The target was a protein annotated as beta-lactamase hydrolase-like and containing a phosphatase-like domain. Its binding site combined largely polar loops with helical segments bearing both charged and hydrophobic side chains.

Target sequence: MDIRQLTPDFAVSPQIDPTDVPQIAAAGFKTVVCNRPDEEVPVELGFETMKIAVEAAGLTFINLPATHQTLSLNMAQHQASLVDDAGGPVLAYCASGTRSSIIWSFGMAGRLPTDEIISATTKAGYQLGQMRPQLDAIAAQ

The starting design, a 67-residue minibinder with three helices, could not be placed reliably on the target.

Starting sequence: MSEEEKRLSAAIAEHVKEYQASLKKGEPINMRVLLAARKNFQALAKHKPSKIQEELKKALDEIFVQI

This is the structural model for those sequences.
Amino acid sequence: MDIRQLTPDFAVSPQIDPTDVPQIAAAGFKTVVCNRPDEEVPVELGFETMKIAVEAAGLTFINLPATHQTLSLNMAQHQASLVDDAGGPVLAYCASGTRSSIIWSFGMAGRLPTDEIISATTKAGYQLGQMRPQLDAIAAQ
Amino acid sequence: MSEEEKRLSAAIAEHVKEYQASLKKGEPINMRVLLAARKNFQALAKHKPSKIQEELKKALDEIFVQI
Repeated sequence: MDIRQLTPDFAVSPQIDPTDVPQIAAAGFKTVVCNRPDEEVPVELGFETMKIAVEAAGLTFINLPATHQTLSLNMAQHQASLVDDAGGPVLAYCASGTRSSIIWSFGMAGRLPTDEIISATTKAGYQLGQMRPQLDAIAAQ
Repeated sequence: MSEEEKRLSAAIAEHVKEYQASLKKGEPINMRVLLAARKNFQALAKHKPSKIQEELKKALDEIFVQI
């Protein structure tokens, strides 16, 4: 299990499986967000299987799959509002954690300084600094 | 196929090629290239469905499943 902390209240990871969920709960997460479409995984990693495992551990599960067509500022802002309302730490996952980090970055643009967003994703191991113009454009809205 | 469709298709194909070459070398993801490809595909997808659209969508999907 490879948890990549971005803030005290939000982390990302590569793909997880049902056997990771007890560790995720023990780490203090309250909500798990799936950013990976079912089409990318075998059924034993699909969102229904993961939802069952996550809810069985007493956590909240949210399915917000991201593809090149669905990843948008609106989706990122929607996810950010769900994170605001989660009442505790959130873990989001996709294949490598990169899509979840991009979504978080877009959702935080204008709420955190762009340098802080890029620093957080870099410290987590994601090379997303080339998104600076896009983050600055969102912040200037 | 219109000239705009040809231009968008060529631009997306070039972006996919650049991205795939970077992956082979183990280089960091060039997010500017990937976001530009996505934007051009959204514009292309407003046109009538085509085999080229299907091929480019598949190529972008294959890139996105890796991240």

All structures and outcomes described here were computed predictions, and none was measured experimentally. Each variant was compared with its parent, the best design at that point, and all replacements were in the binder.

Replacing Phe64 with Leu and Gln66 with Ser, both in helix 3, was predicted to diminish binding. Neither the parent nor the variant had a dependable pose, so contacts could not explain the result, and the starting design was retained.

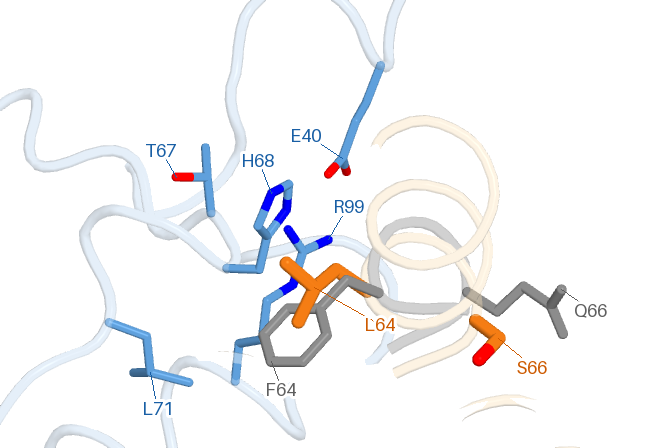
Phe64 to Leu and Gln66 to Ser, with old side chains in gray, new ones in orange, and target Glu40, Thr67, His68, Leu71 and Arg99 in blue. Here and below, any dashes link polar atoms that lie close in one sampled model; the text follows the consensus of the predictions, so the two can differ.

Arg38 to Val, in helix 2, was predicted to boost binding greatly. The binder now adopted a well-defined pose, with Val38 against target His68. A long, charged arginine probably fitted poorly beside this loop, whereas a compact hydrophobic side chain could lie against the histidine ring. This variant became the parent.

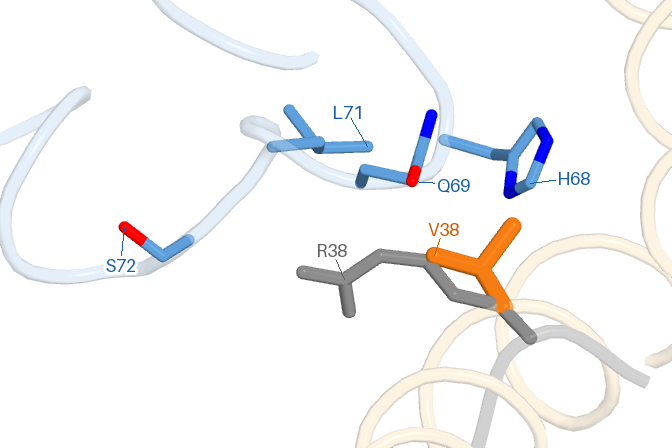
Arg38 to Val beside target His68, Gln69, Leu71 and Ser72.

With Lys57 to His and Val65 to Arg, both in helix 3, the modelled interface improved. Lys57 had only grazed target His68 and Gln69, while His57 packed against His68 and hydrogen-bonded to it. Arg65 kept the valine's contact with target Glu40 and added a hydrogen bond to the Glu39 backbone, bringing positive charge to an acidic patch. Elsewhere, binder Met31 reached target Ile102, and hydrogen bonds from binder Asn30 to target Gln130 and binder Asp61 to target His68 disappeared. Either replacement could have contributed, and both were carried forward.

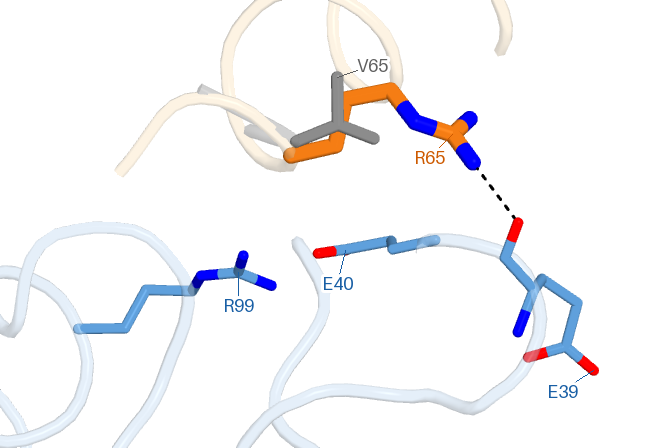
Val65 to Arg with target Glu39, Glu40 and Arg99.

Phe41 to Tyr in helix 2, combined with Phe64 to Tyr, was computed to be highly unfavorable. Both rings still touched target His68, and residue 64 kept its contacts with target Thr67, Leu71 and Arg99. Binder Met31 lost target Met131, while binder Asn30 regained its bond to Gln130. These small shifts hardly explained so large a decline, although burying an unpaired hydroxyl at either position may have been costly.

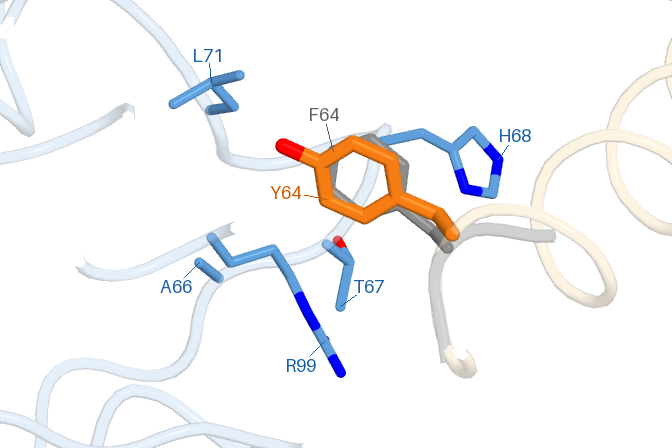
Phe64 to Tyr among target Ala66, Thr67, His68, Leu71 and Arg99.

At the binder's C-terminus, Ile67 to Tyr was predicted to weaken binding severely. Ile67 had rested against target Thr98 and Arg99, its backbone hydrogen-bonded to those of Ser96, Thr98 and Arg99. The variant could no longer be positioned with confidence, suggesting that the aromatic ring was too bulky for the terminus to settle there.

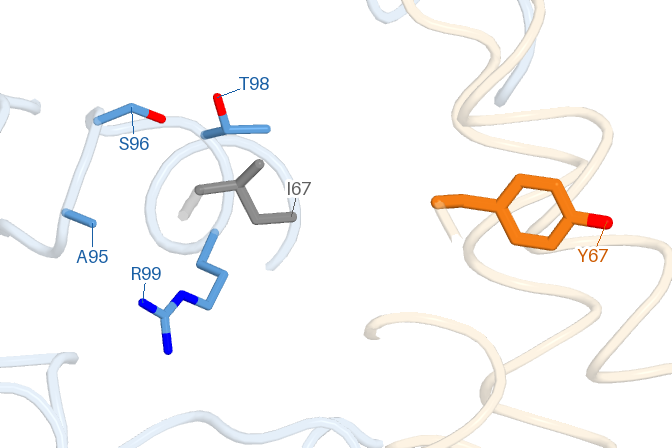
Ile67 to Tyr, overlaid on the parent's pose, with target Ala95, Ser96, Thr98 and Arg99.

Arg65 to Lys left predicted binding essentially unchanged. Lysine stayed against target Glu40 but lacked the hydrogen bond to the Glu39 backbone. Binder Asn30 gained a bond to target Gln130, and binder Met31 lost target Met131. Positive charge near the glutamates may have mattered more than arginine's particular bond. The parent kept Arg65.

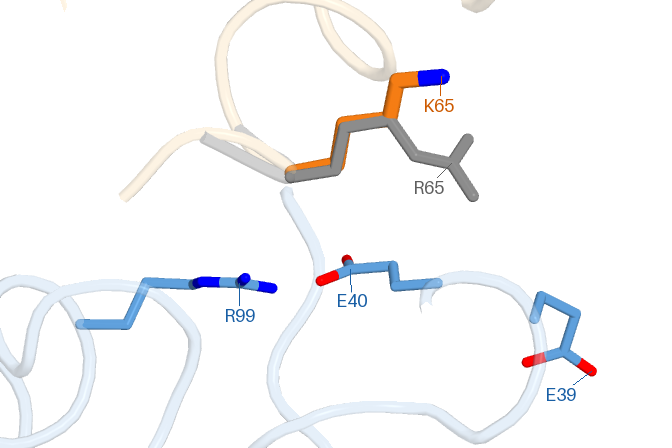
Arg65 to Lys near target Glu39, Glu40 and Arg99.

The modelled interface deteriorated with His57 to Thr. Threonine still touched target His68 but made no hydrogen bond to it, and binder Asp61 bonded to that histidine instead. The short, branched side chain probably could not reach as the imidazole ring had.

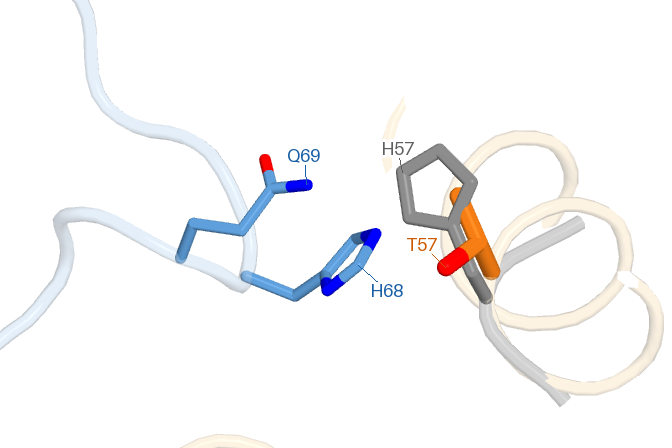
His57 to Thr opposite target His68 and Gln69.

His57 to Glu was predicted to diminish binding sharply. Glutamate lay against target His68 but hydrogen-bonded to Gln69, leaving His68 to bond with binder Asp61 again. Besides the loss of the original bond, a negative charge one helical turn from Asp61 may have introduced repulsion.

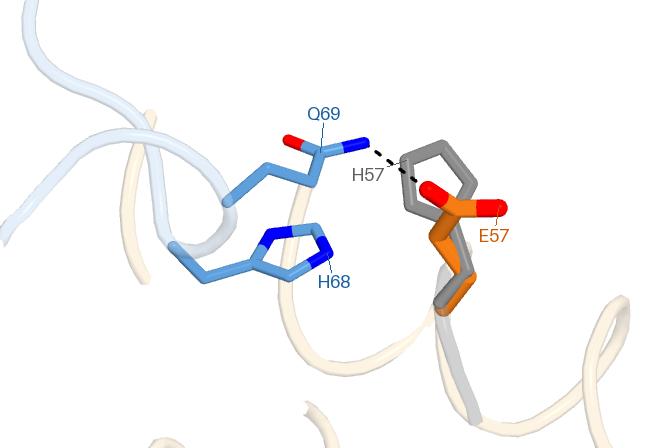
His57 to Glu with target His68 and Gln69.

At the same position, His57 to Tyr was computed to be unfavorable. The larger ring contacted both target His68 and Gln69, but its hydrogen bond went to Gln69. Broader contact apparently did not compensate for the bond to His68, and His57 stayed in the parent.

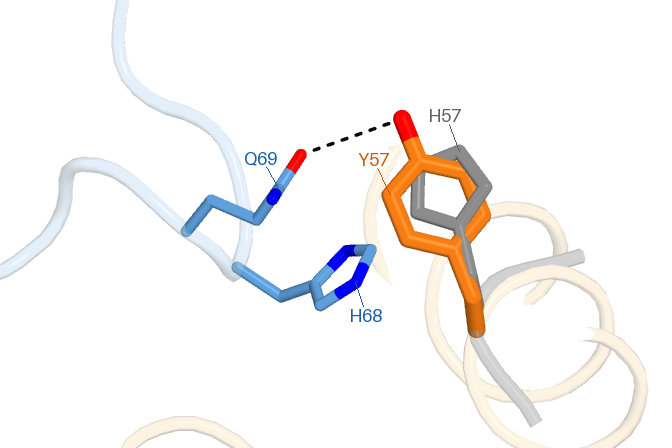
His57 to Tyr beside target His68 and Gln69.

Arg32 to Ser in helix 2, together with Ile67 to Val, was predicted to weaken binding. Ser32 preserved the contact with target Gln130 and added a hydrogen bond to Gln134, while Val67 retained all the terminal interactions. The contacts therefore did not account for the decline, though either smaller side chain may have covered the target less fully.

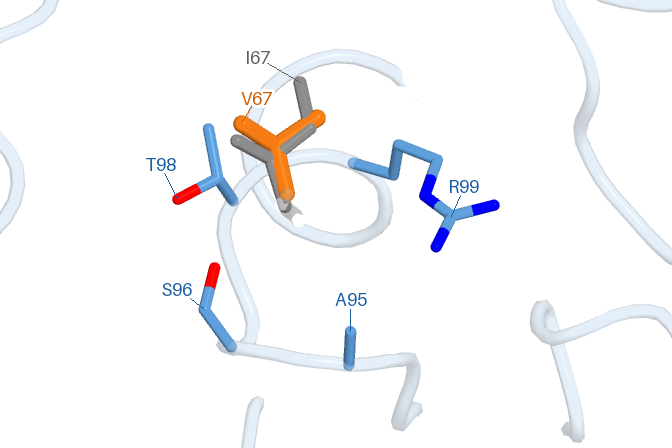
Ile67 to Val with target Ala95, Ser96, Thr98 and Arg99.

When Val38 to Ala was paired with Leu60 to Ile in helix 3, the modelled interface deteriorated markedly. Both positions still touched target His68. However, binder Phe41 and Asp61 gained contacts with target Gln69 and His68, respectively, while binder Met31 lost target Ile102 and Met131. Reduced bulk or altered branching around His68 may have shifted the binder away from that hydrophobic patch, but neither replacement was tested alone.

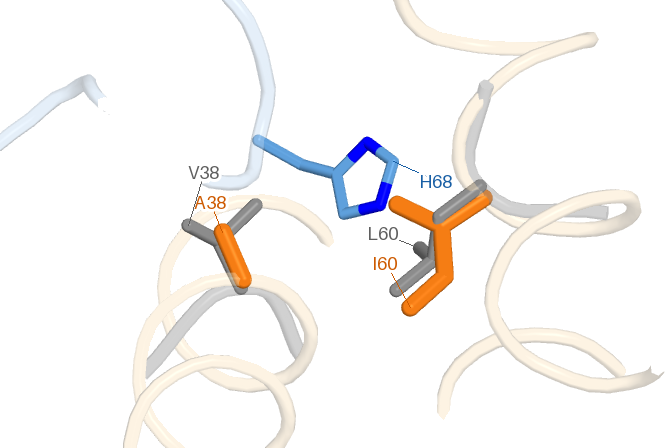
Val38 to Ala and Leu60 to Ile around target His68.

Leu60 to Met was computed to be neutral. Methionine lay against target His68 as leucine had, suggesting that a flexible hydrophobic side chain of similar volume could fill the same space. Leu60 was retained.

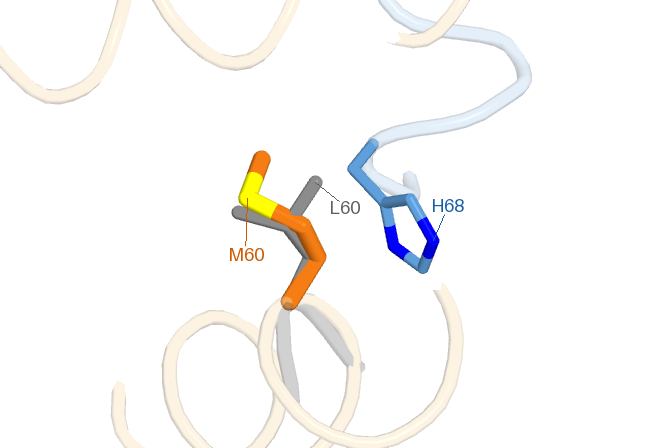
Leu60 to Met next to target His68.

Tyr19 to Leu in helix 1 and Met31 to Ala in helix 2 were together predicted to strengthen binding. Residue 19 had no persistent target contact in either form. Ala31 kept the methionine's contacts with target Leu128 and Met131 but gave up Ile102, and binder Val38 now reached target Leu71. The smaller residue may have let helix 2 settle differently, or Leu19 may have acted through the binder's own fold. Both replacements entered the parent.

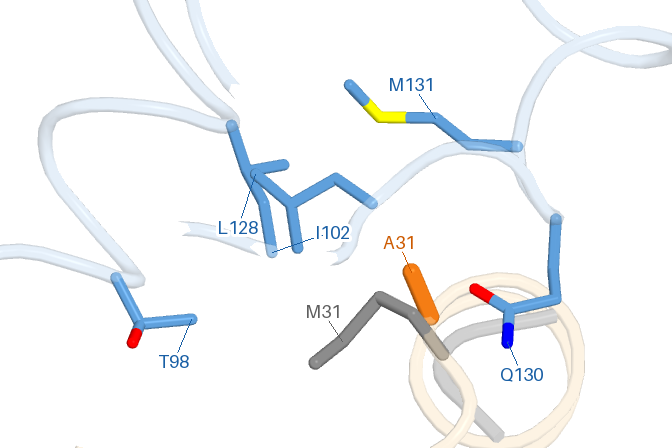
Met31 to Ala among target Thr98, Ile102, Leu128, Gln130 and Met131.

Predicted binding held steady with His57 to Asn. Asparagine gave up the packing against target His68 but hydrogen-bonded to both His68 and Gln69. Its neutral amide could plausibly mimic a histidine ring nitrogen, preserving the bond that threonine and tyrosine had lacked. The parent was unchanged.

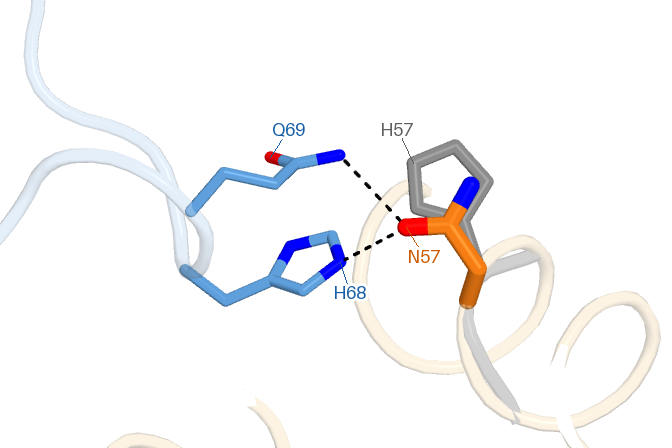
His57 to Asn opposite target His68 and Gln69.

The combination of His57 to Leu and Ile67 to Gln was computed to be strongly unfavorable. Leu57 made no lasting contact with the target, and Gln67 kept the backbone hydrogen bonds but no longer packed against target Arg99. Binder Leu60 also left target His68, and the backbones of binder Phe64 and Arg65 lost their bonds to target Arg99 and Arg36. New contacts from binder Phe41 and Asp61 to the His68 loop evidently did not compensate. Reversing the polarity at both positions may have loosened helix 3.

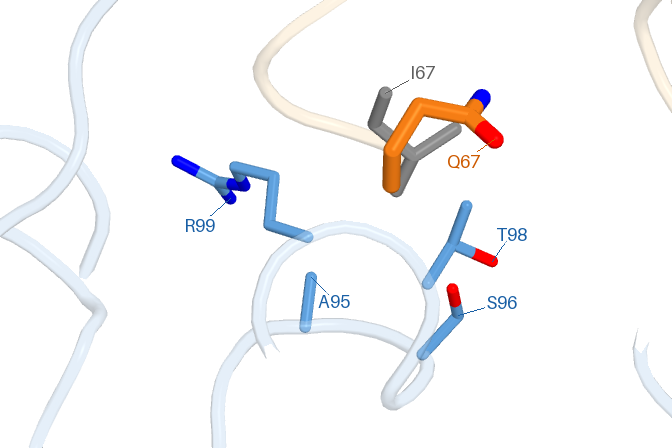
Ile67 to Gln with target Ala95, Ser96, Thr98 and Arg99.

Asn30 to Asp, in the loop before helix 2, along with His57 to Glu, was predicted to diminish binding. Residue 30 stayed against target Gln130, but binder Ala31 lost target Leu128. This time Glu57 hydrogen-bonded to target His68 as well as Gln69, and binder Asp61 also bonded to His68. A bond from position 57 to His68 thus seemed insufficient in itself, with added negative charge at either position a possible cost.

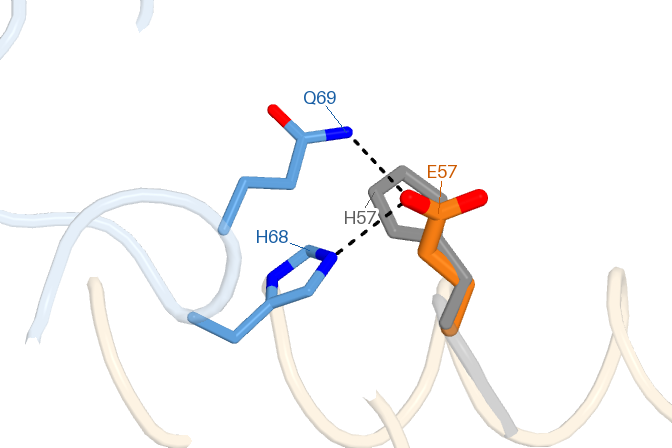
His57 to Glu near target His68 and Gln69.

Ala31 to Val made no appreciable difference to the modelled interface. Valine added target Ile102 and Gln130 to the existing contacts with Leu128 and Met131. As with methionine earlier, touching more of this patch brought no evident advantage, and Ala31 was kept.

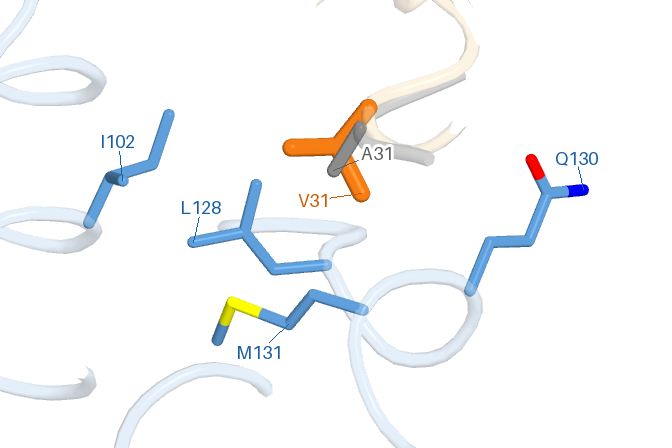
Ala31 to Val with target Ile102, Leu128, Gln130 and Met131.

Ala31 to Thr with His57 to Gln was predicted to weaken binding. Thr31 still touched target Leu128 but exchanged packing against Met131 for a hydrogen bond to its backbone. Gln57 contacted target His68 without bonding to it, and binder Asp61 again supplied that bond. Either a hydroxyl in a hydrophobic patch or an amide one carbon longer than asparagine could have been responsible.

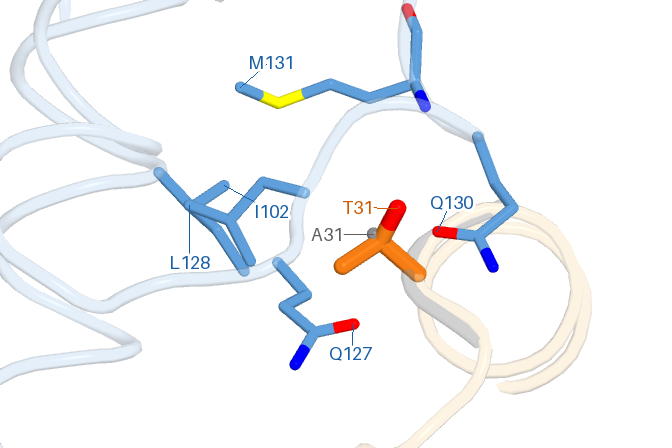
Ala31 to Thr among target Ile102, Gln127, Leu128, Gln130 and Met131.

The best design overall carried Tyr19 to Leu, Met31 to Ala, Arg38 to Val, Lys57 to His and Val65 to Arg. It had a confidently modelled interface and was predicted to bind far better than the start.

Final sequence: MSEEEKRLSAAIAEHVKELQASLKKGEPINARVLLAAVKNFQALAKHKPSKIQEELHKALDEIFRQI

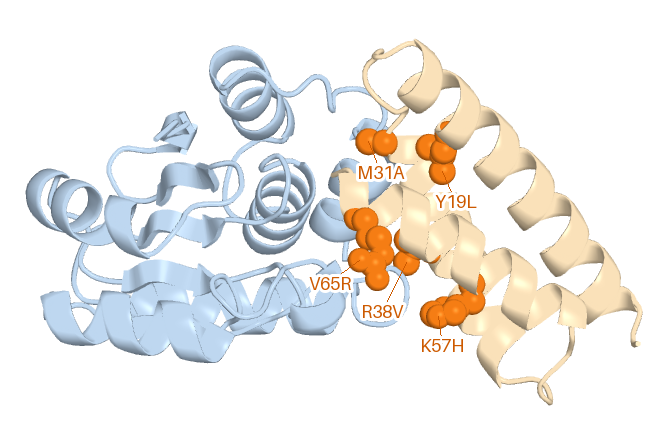
The whole final complex, with the target in pale blue, the binder in pale orange and side chains that differ from the start as orange spheres.

Taken together, the predictions favored a binder that surrounded target His68 with the hydrophobic side chains of Val38, Phe41, Leu60 and Phe64, while binder Gln42 hydrogen-bonded to the backbone of the same loop. Valine in place of arginine at position 38 gave the clearest single gain, and methionine was tolerated at 60. Position 57 was best served by a neutral side chain that hydrogen-bonded to His68, either histidine or asparagine. Near the C-terminus, the models favored arginine or lysine at 65 beside target Glu39 and Glu40, and isoleucine at 67 with its backbone bonded to target Ser96 and Thr98. A small nonpolar residue at 31, alanine or valine, sufficed against target Leu128 and Met131.

The predictions argued against arginine at 38, tyrosine at 67, and threonine, tyrosine or especially glutamate at 57. Evidence from paired replacements alone also counselled caution with tyrosines at 41 and 64, alanine at 38 with isoleucine at 60, threonine at 31, and a smaller or polar residue at 67.